A site that mixes charged side chains with exposed hydrophobic ones poses a double problem: a binder must cover the nonpolar surface without burying polar groups that have no partner. The target here, an Rrf2 family transcriptional regulator from Acidithiobacillus, presented such a site across its helices and adjoining loops. The binder was a nanobody (VHH). All structures and outcomes described here were predicted by computation, and none was measured in an experiment.

Target sequence: MMFSKSSECALRAMIYIAARKPGTPVLSRDVAEYLGMPIQCITKIMRGLAKRGLLESLKGRGGGFVLTRNADSLNILDVVEAVEGRLTPHCLLGLKVCADETACPVHCQWAQLRGQEMEVLRQQSIGAMAQMLFASPGNLA

Starting nanobody sequence: QLQLVESGGGLVQAGGSMRLSCAASRNVDIFVMGWHRQAPGKQRELVAKIFDERTYYADSVKGRFTISRDNTKNTVYLQMNSLKVEDTAVYYCAALGAGLLFLYWGQGTQVTVSS

Here is the predicted structure of the unmutated complex.
Amino acid sequence: MMFSKSSECALRAMIYIAARKPGTPVLSRDVAEYLGMPIQCITKIMRGLAKRGLLESLKGRGGGFVLTRNADSLNILDVVEAVEGRLTPHCLLGLKVCADETACPVHCQWAQLRGQEMEVLRQQSIGAMAQMLFASPGNLA
Amino acid sequence: QLQLVESGGGLVQAGGSMRLSCAASRNVDIFVMGWHRQAPGKQRELVAKIFDERTYYADSVKGRFTISRDNTKNTVYLQMNSLKVEDTAVYYCAALGAGLLFLYWGQGTQVTVSS
């Protein structure tokens, strides 16, 4: 629903960077090769993440991108909002408020579902995901 | 393109030791590097993998095998100690991508453990 291809790529890039030894600058071409994705797509995503403050671009020899914060302090929602913009709960039918006199129980249930979805995304840190993916026994997908 | 070439295999008596090498045509520090093996009549299985300072071992080899790397030589090693007849297999070096697909494979090296 809220995961565009750009958001999925950004998440996978951030998880890869978090899986590298802390402080190791990561090049866009290395991310692109690791993910099997076009370099121009990854470059655009990495520059966007840096513009939104999730990555810092280090220039010069041995440069690349590093996380701006500890990977355990970044969550999935942080990355998705950096790509998509702030996610706000909206009424499915366009109403601005759920009130007792409204005839739209779907609005209240929808708002509750969206809140739960956002909470799940906040609970999952990028660092935890990086650690879990490597610790897997090596099964393919 | 990345090319991987295994070496160091051969015949060894049970209880012995052997070190396999995987020479890469370029730097492989961006990949999860791994060793797999395929015994006669069995499916290929993961033996060990390494990424930066993290390692993983299959239960069947834990405590006996050690994976390591020398990035200055673009080489990944598998030190195999206390070898058993059931370790007999073709051993393959591989580089793993984020889709959990091995993107590059070597041609393999035969390890035979005799009783």

Residues were numbered sequentially along each chain, without an antibody numbering scheme. Each variant was made from the running best, initially the starting nanobody, and compared with it.

## Variant 1: F31Y

The CDR1 mutation F31Y was computed to be favorable. Phe31 had rested against target Glu33, and Tyr31 kept that contact while adding a hydrogen bond to the same residue. The hydroxyl probably made the ring a better neighbor for a carboxylate. Binder Tyr56 also gained contact with target Phe134, and this variant became the running best.

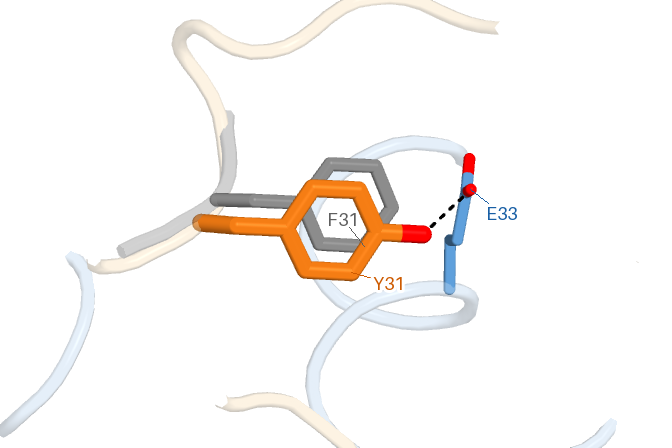
F31Y beside target Glu33, with the old side chain in gray, the new one in orange and the target in blue. Dashes in these pictures mark polar contacts in a single prediction; the text goes by what most predictions agree on, which may be fewer bonds.

## Variant 2: K49Q and A98V

Combining K49Q in CDR2 with A98V in CDR3 was computed to be unfavorable. Gln49 lay against target Phe134 and Pro137 but lacked the lysine's hydrogen bond to the Phe134 backbone, while Val98 preserved the backbone pairing with target Tyr34. The missing bond was a plausible cause, although the two mutations were not separated.

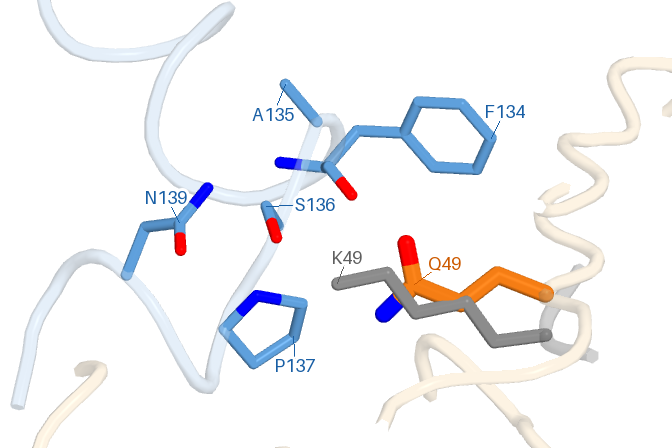
K49Q with target Phe134, Ala135, Ser136, Pro137 and Asn139.

## Variant 3: R26H

For R26H in CDR1, the computed effect was unfavorable. Arg26 had formed a salt bridge with target Glu33, whereas the shorter, mostly neutral histidine found no stable partner. The binder shifted, and its Val32 and Asp52 lost their packing against target Phe134 and Arg20, respectively.

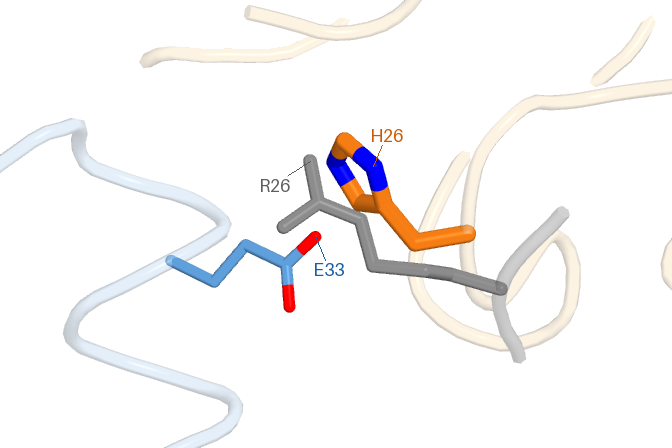
R26H with target Glu33.

## Variant 4: D29Q and K49I

D29Q in CDR1 and K49I in CDR2 were together computed to be unfavorable. Binder residue 29 only grazed target Arg20 in either form. Ile49 reached target Leu140, but its hydrocarbon side chain could not replace the hydrogen bond to the target Phe134 backbone, which made position 49 the likelier source of the penalty.

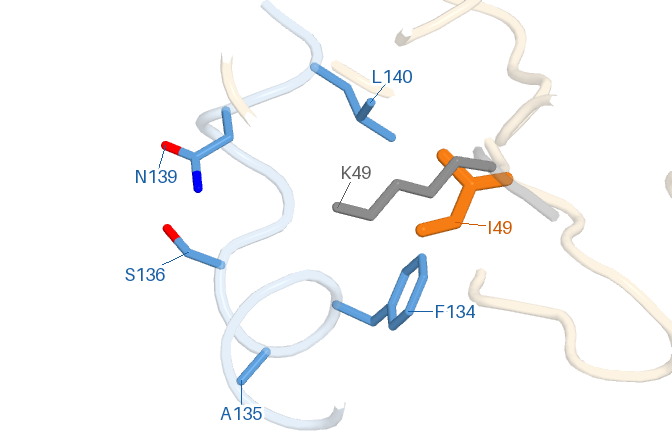
K49I with target Phe134, Ala135, Ser136, Asn139 and Leu140.

## Variant 5: I30V and G99A

The variant carrying I30V in CDR1 and G99A in CDR3 was computed to be unfavorable. Val30 retained the isoleucine's contacts with target Tyr16, Asp30 and Glu33 and added Tyr34. Ala99, however, lost the glycine's backbone hydrogen bond to target Tyr34, and the pose shifted. The added methyl group may have disturbed the loop's conformation.

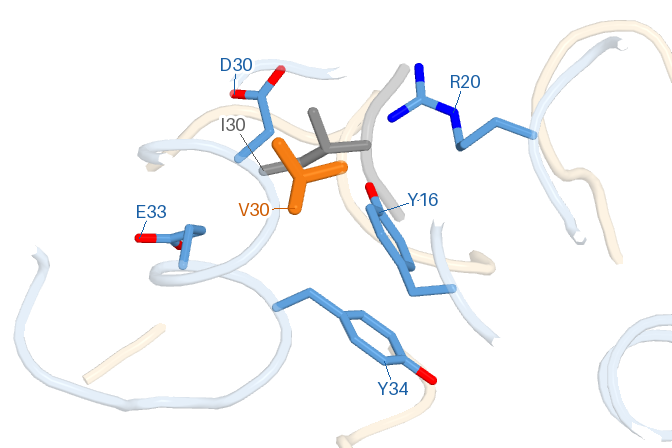
I30V among target Tyr16, Arg20, Asp30, Glu33 and Tyr34.

## Variant 6: R54G and A98G

Introducing R54G in CDR2 and A98G in CDR3 was computed to be strongly unfavorable. Arg54 had hydrogen-bonded to the backbone of target Ala19 and leaned on Phe134, and Ala98 had paired with the backbone of target Tyr34. Neither glycine held a contact, and the binder docked differently. Lost side chains and looser loops could both have contributed.

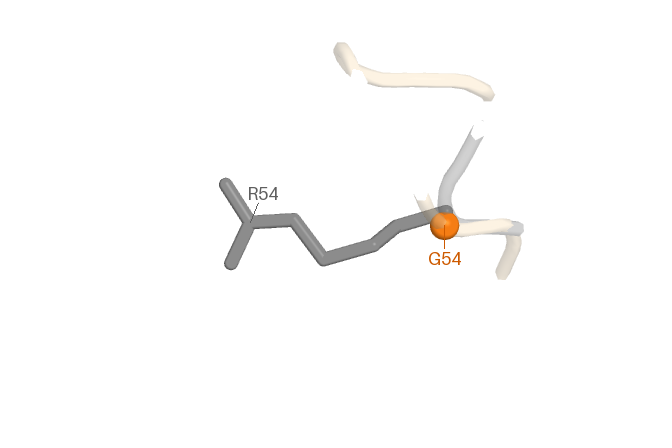
R54G, with the old binder overlaid on the new pose and no target residue near enough to draw.

## Variant 7: R26D and T55R

R26D in CDR1, paired with T55R in CDR2, was computed to be roughly neutral, and the running best was retained. Asp26 gave up the salt bridge to target Glu33, and Arg55 lost the threonine's marginal contact with target Phe134. The binder adopted another pose, and these contacts did not explain why it fared about as well.

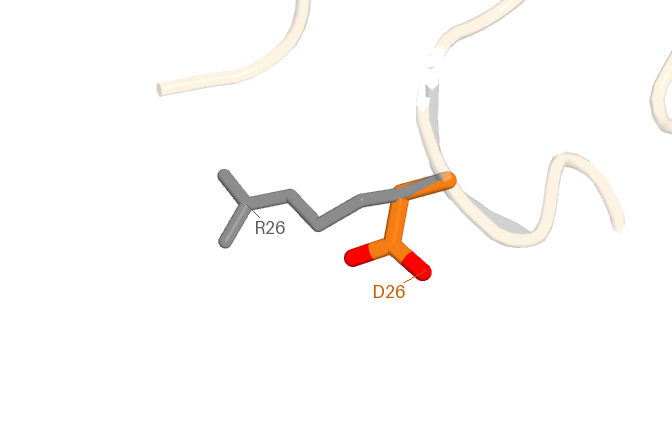
R26D, with the old binder superposed on the new pose and no target residue within drawing range.

## Variant 8: I30H and A98L

The computed outcome of I30H in CDR1 with A98L in CDR3 was unfavorable. Ile30 had made a backbone hydrogen bond to target Tyr16 and sat against target Asp30 and Glu33. In the different pose that resulted, His30 had no lasting contact, and Leu98 merely brushed target Leu133 instead of pairing with Tyr34. Either larger side chain might have displaced its loop.

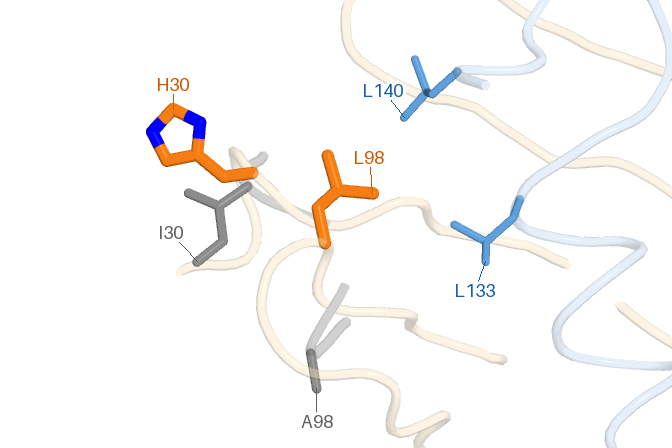
I30H and A98L with target Leu133 and Leu140, the old binder overlaid on the new pose.

## Variant 9: I30H

On its own, I30H was computed to be strongly unfavorable. The binder could no longer be placed reliably, so no new contacts could be assigned. A flat, polar imidazole probably suited the space beside target Asp30 and Glu33 less well than a branched aliphatic group. The contacts left unexplained why the penalty had been smaller alongside A98L.

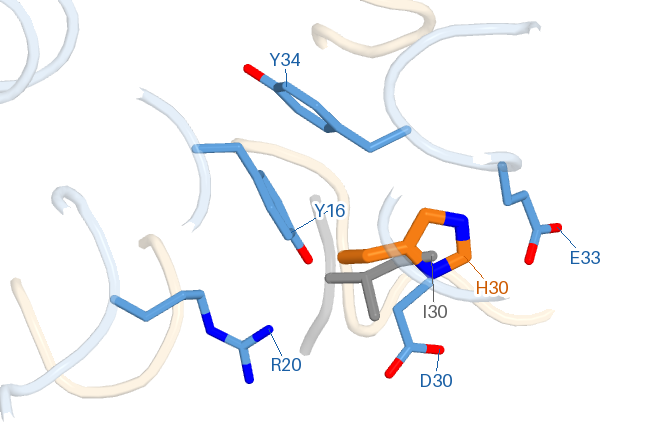
I30H with target Tyr16, Arg20, Asp30, Glu33 and Tyr34.

## Variant 10: I30V and L100G

Pairing I30V in CDR1 with L100G in CDR3 was computed to be favorable. Val30 kept the backbone hydrogen bond to target Tyr16 and extended its packing from target Asp30 and Glu33 to Tyr34. Gly100 surrendered the leucine's contact with target Leu133 and only skimmed Tyr34. The contrast with variant 5 suggested that the accompanying CDR3 mutation mattered, but I30V was never tested alone. Both mutations were carried forward.

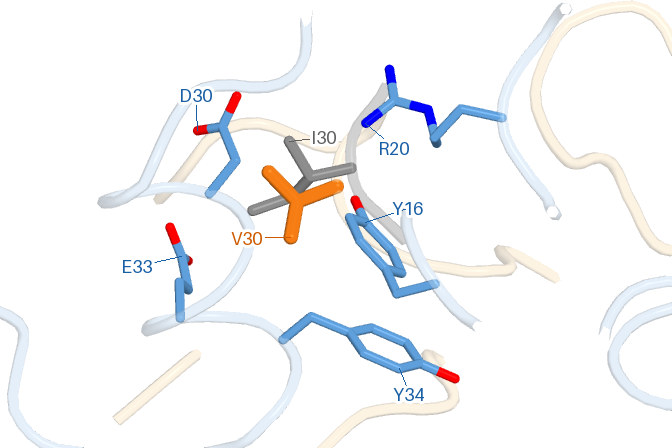
I30V beside target Tyr16, Arg20, Asp30, Glu33 and Tyr34.

## Variant 11: Y56D

In CDR2, Y56D was computed to be unfavorable. Tyr56 had packed against target Phe134, whereas Asp56, in a different pose, made only glancing contacts with target Ala135, Ser136, Gly138 and Leu140. In this background, a small charged group apparently could not stand in for the ring.

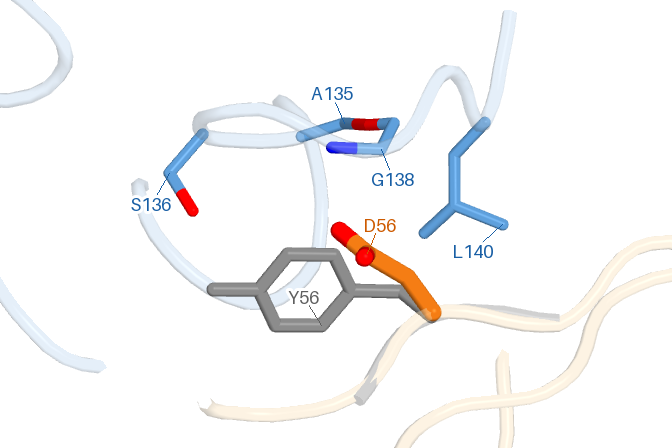
Y56D with target Ala135, Ser136, Gly138 and Leu140, the old binder overlaid on the new pose.

## Variant 12: Y31K and G99L

Together, Y31K in CDR1 and G99L in CDR3 were computed to be strongly unfavorable. The tyrosine's hydrogen bond and packing with target Glu33 disappeared, and Lys31, despite its complementary charge, lay against target Leu133. Binder residue 99 left the edge of target Tyr34 and formed a backbone hydrogen bond to target Arg12. This relocation could not be assigned to either mutation alone.

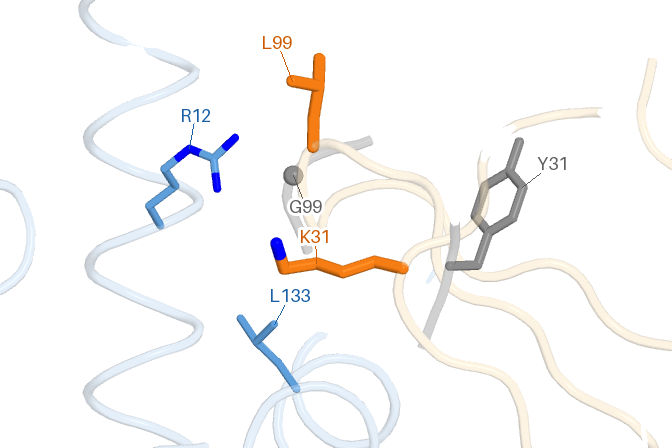
Y31K and G99L with target Arg12 and Leu133, the old binder superposed on the new pose.

## Variant 13: R54I

The single CDR2 mutation R54I had a strongly unfavorable computed effect. Ile54 kept neither the hydrogen bond to target Ala19 nor the contact with Phe134. As the pose shifted, binder Lys49 and Tyr56 also lost their packing on Phe134, and binder Asp52 lost its salt bridge to target Arg20. Arginine's reach and polar tip therefore seemed to help position the whole loop.

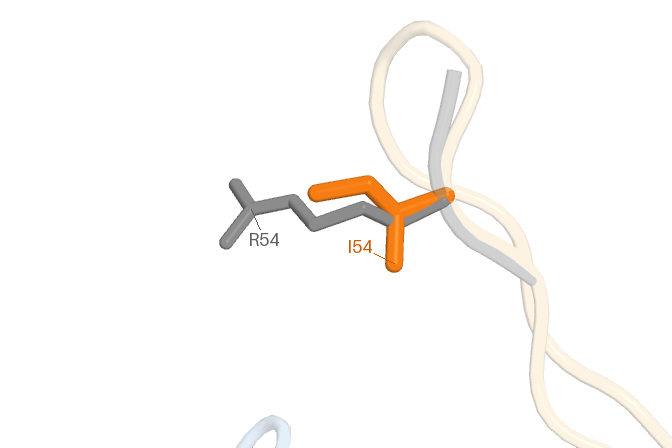
R54I, with the old binder overlaid on the new pose and no target residue close enough to show.

## Variant 14: Y56D and L96A

Y56D in CDR2 with L96A in CDR3 was computed to be favorable, and both entered the running best. Asp56 contacted target Phe134 and Leu140, while binder residue 96 switched from target Leu140 to Pro137, which binder Val32 also reached. Binder Lys49 traded a hydrogen bond to the backbone of target Ser136 for bonds to those of Ala135 and Pro137.

Only L96A distinguished this design from variant 11, so it accounted for the reversal, perhaps by making room for the target loop. Whether Asp56 helped or was merely tolerated remained unknown.

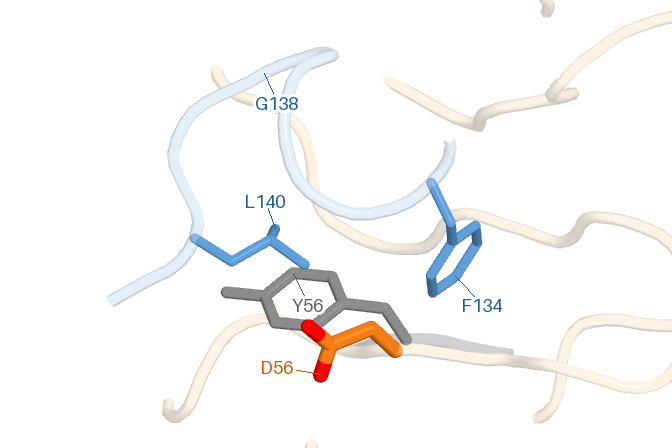
Y56D with target Phe134, Gly138 and Leu140.

## Variant 15: G97L and F102Y

Two CDR3 mutations, G97L and F102Y, were jointly computed to be strongly unfavorable. Gly97 had lightly touched target Tyr34 and Phe102 had rested on target Pro137, but the variant yielded no dependable pose. Crowding by the leucine or an unpartnered tyrosine hydroxyl could have been responsible.

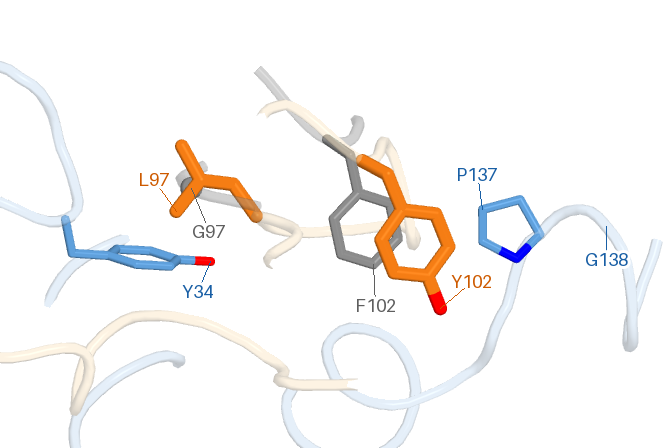
G97L and F102Y with target Tyr34, Pro137 and Gly138.

## Variant 16: V32I and F51V

With V32I in CDR1 and F51V in CDR2, the computed result was strongly unfavorable. Phe51 had spanned target Tyr16, Ala19, Arg20, Leu133 and Phe134, and Val32 had met target Phe134 and Pro137. No reliable complex emerged. Valine was probably too small to replace the ring, although a penalty from Ile32 could not be excluded.

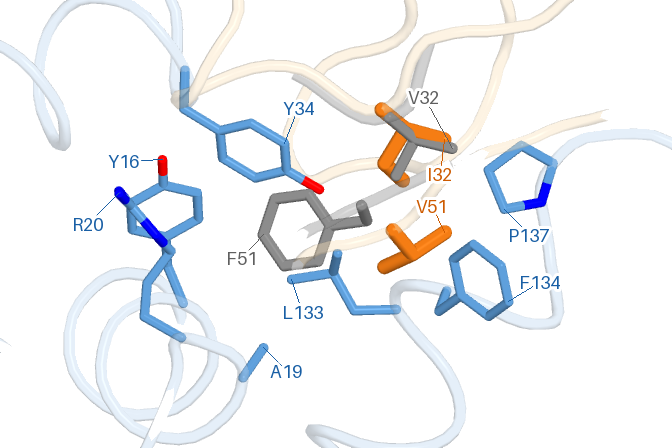
V32I and F51V laid onto the earlier design's pose, with target residues including Tyr16, Arg20, Phe134 and Pro137.

## Variant 17: V30F and D56Y

V30F in CDR1, together with the CDR2 reversion D56Y, was computed to be strongly unfavorable. The binder's placement became too uncertain to show what replaced the contacts of Val30 around target Tyr34, or of Asp56 with target Phe134 and Leu140. Because Tyr56 had been accommodated earlier, the bulky Phe30 was the likelier cause, consistent with the histidine variants.

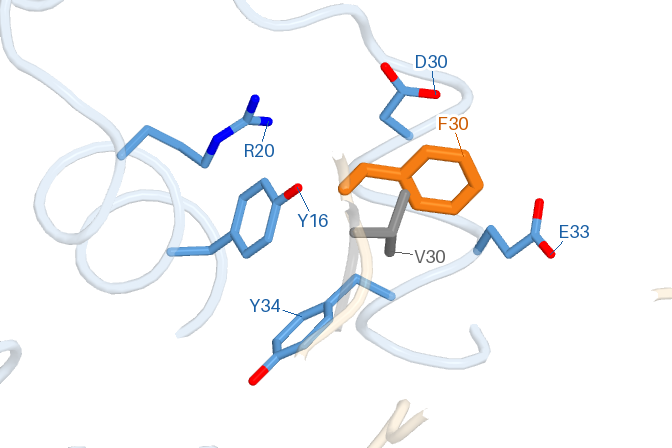
V30F with target Tyr16, Arg20, Asp30, Glu33 and Tyr34.

## Variant 18: K49I

Tested alone, K49I in CDR2 was computed to be strongly unfavorable. Ile49 still touched target Phe134 and Leu140, but the hydrogen bonds to the target backbone at Phe134, Ala135 and Pro137 were gone. The pose shifted, separating binder Val32 from target Phe134 and binder Phe51 from target Leu133. Nonpolar contact apparently could not substitute for an ammonium group donating to backbone carbonyls.

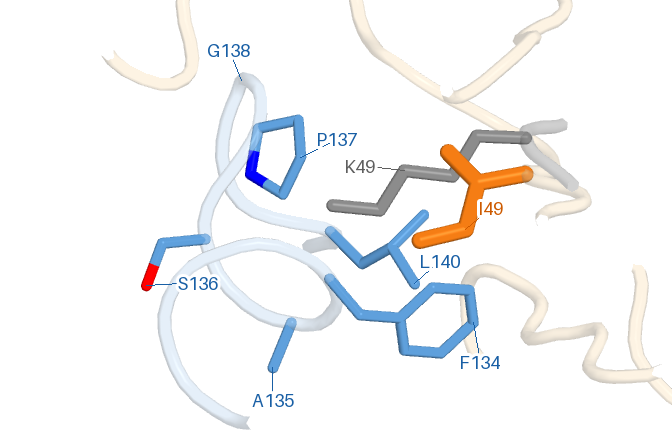
K49I with target Phe134 through Gly138 and Leu140.

## The final design and the target's preferences

The best design overall was variant 14, which carried I30V, F31Y, Y56D, L96A and L100G. It was computed to be far more favorable than the start, and its interface was predicted with moderate confidence.

Final nanobody sequence: QLQLVESGGGLVQAGGSMRLSCAASRNVDVYVMGWHRQAPGKQRELVAKIFDERTDYADSVKGRFTISRDNTKNTVYLQMNSLKVEDTAVYYCAAAGAGGLFLYWGQGTQVTVSS

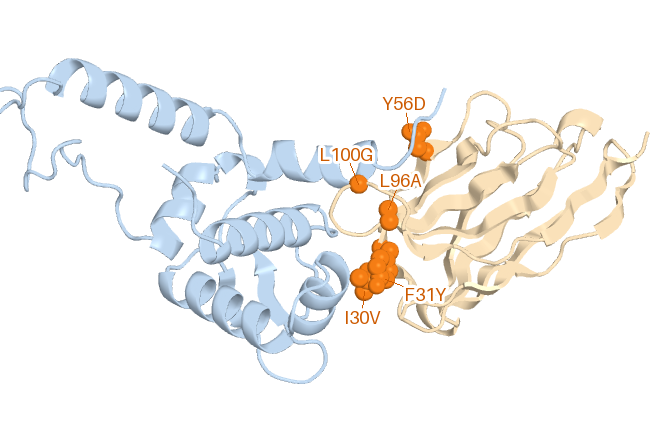
The whole final complex, with the target in pale blue, the binder in pale orange and side chains that differ from the start as orange spheres.

The predictions favored a CDR2 that surrounded target Phe134 while satisfying nearby polar groups. Single mutations supported long, positively charged side chains at binder Lys49 and Arg54, although Arg54 finally retained only its packing. The aromatic binder Phe51 bridged two target helices, and the acidic binder Asp52 and Glu53, never varied, paired with target Arg20 and Lys21.

In CDR1, they favored a compact aliphatic residue at position 30, with Tyr31 and, less certainly, Arg26 engaging target Glu33. In CDR3, they favored small residues from positions 96 to 100, including Ala98 for backbone pairing with target Tyr34, although this evidence came from paired mutations. The changes to avoid in the binder, by these predictions, were rings at position 30, isoleucine at 49 or 54, Asp56 without Ala96, and probably loss of the Phe51 ring or added bulk at positions 97 to 99.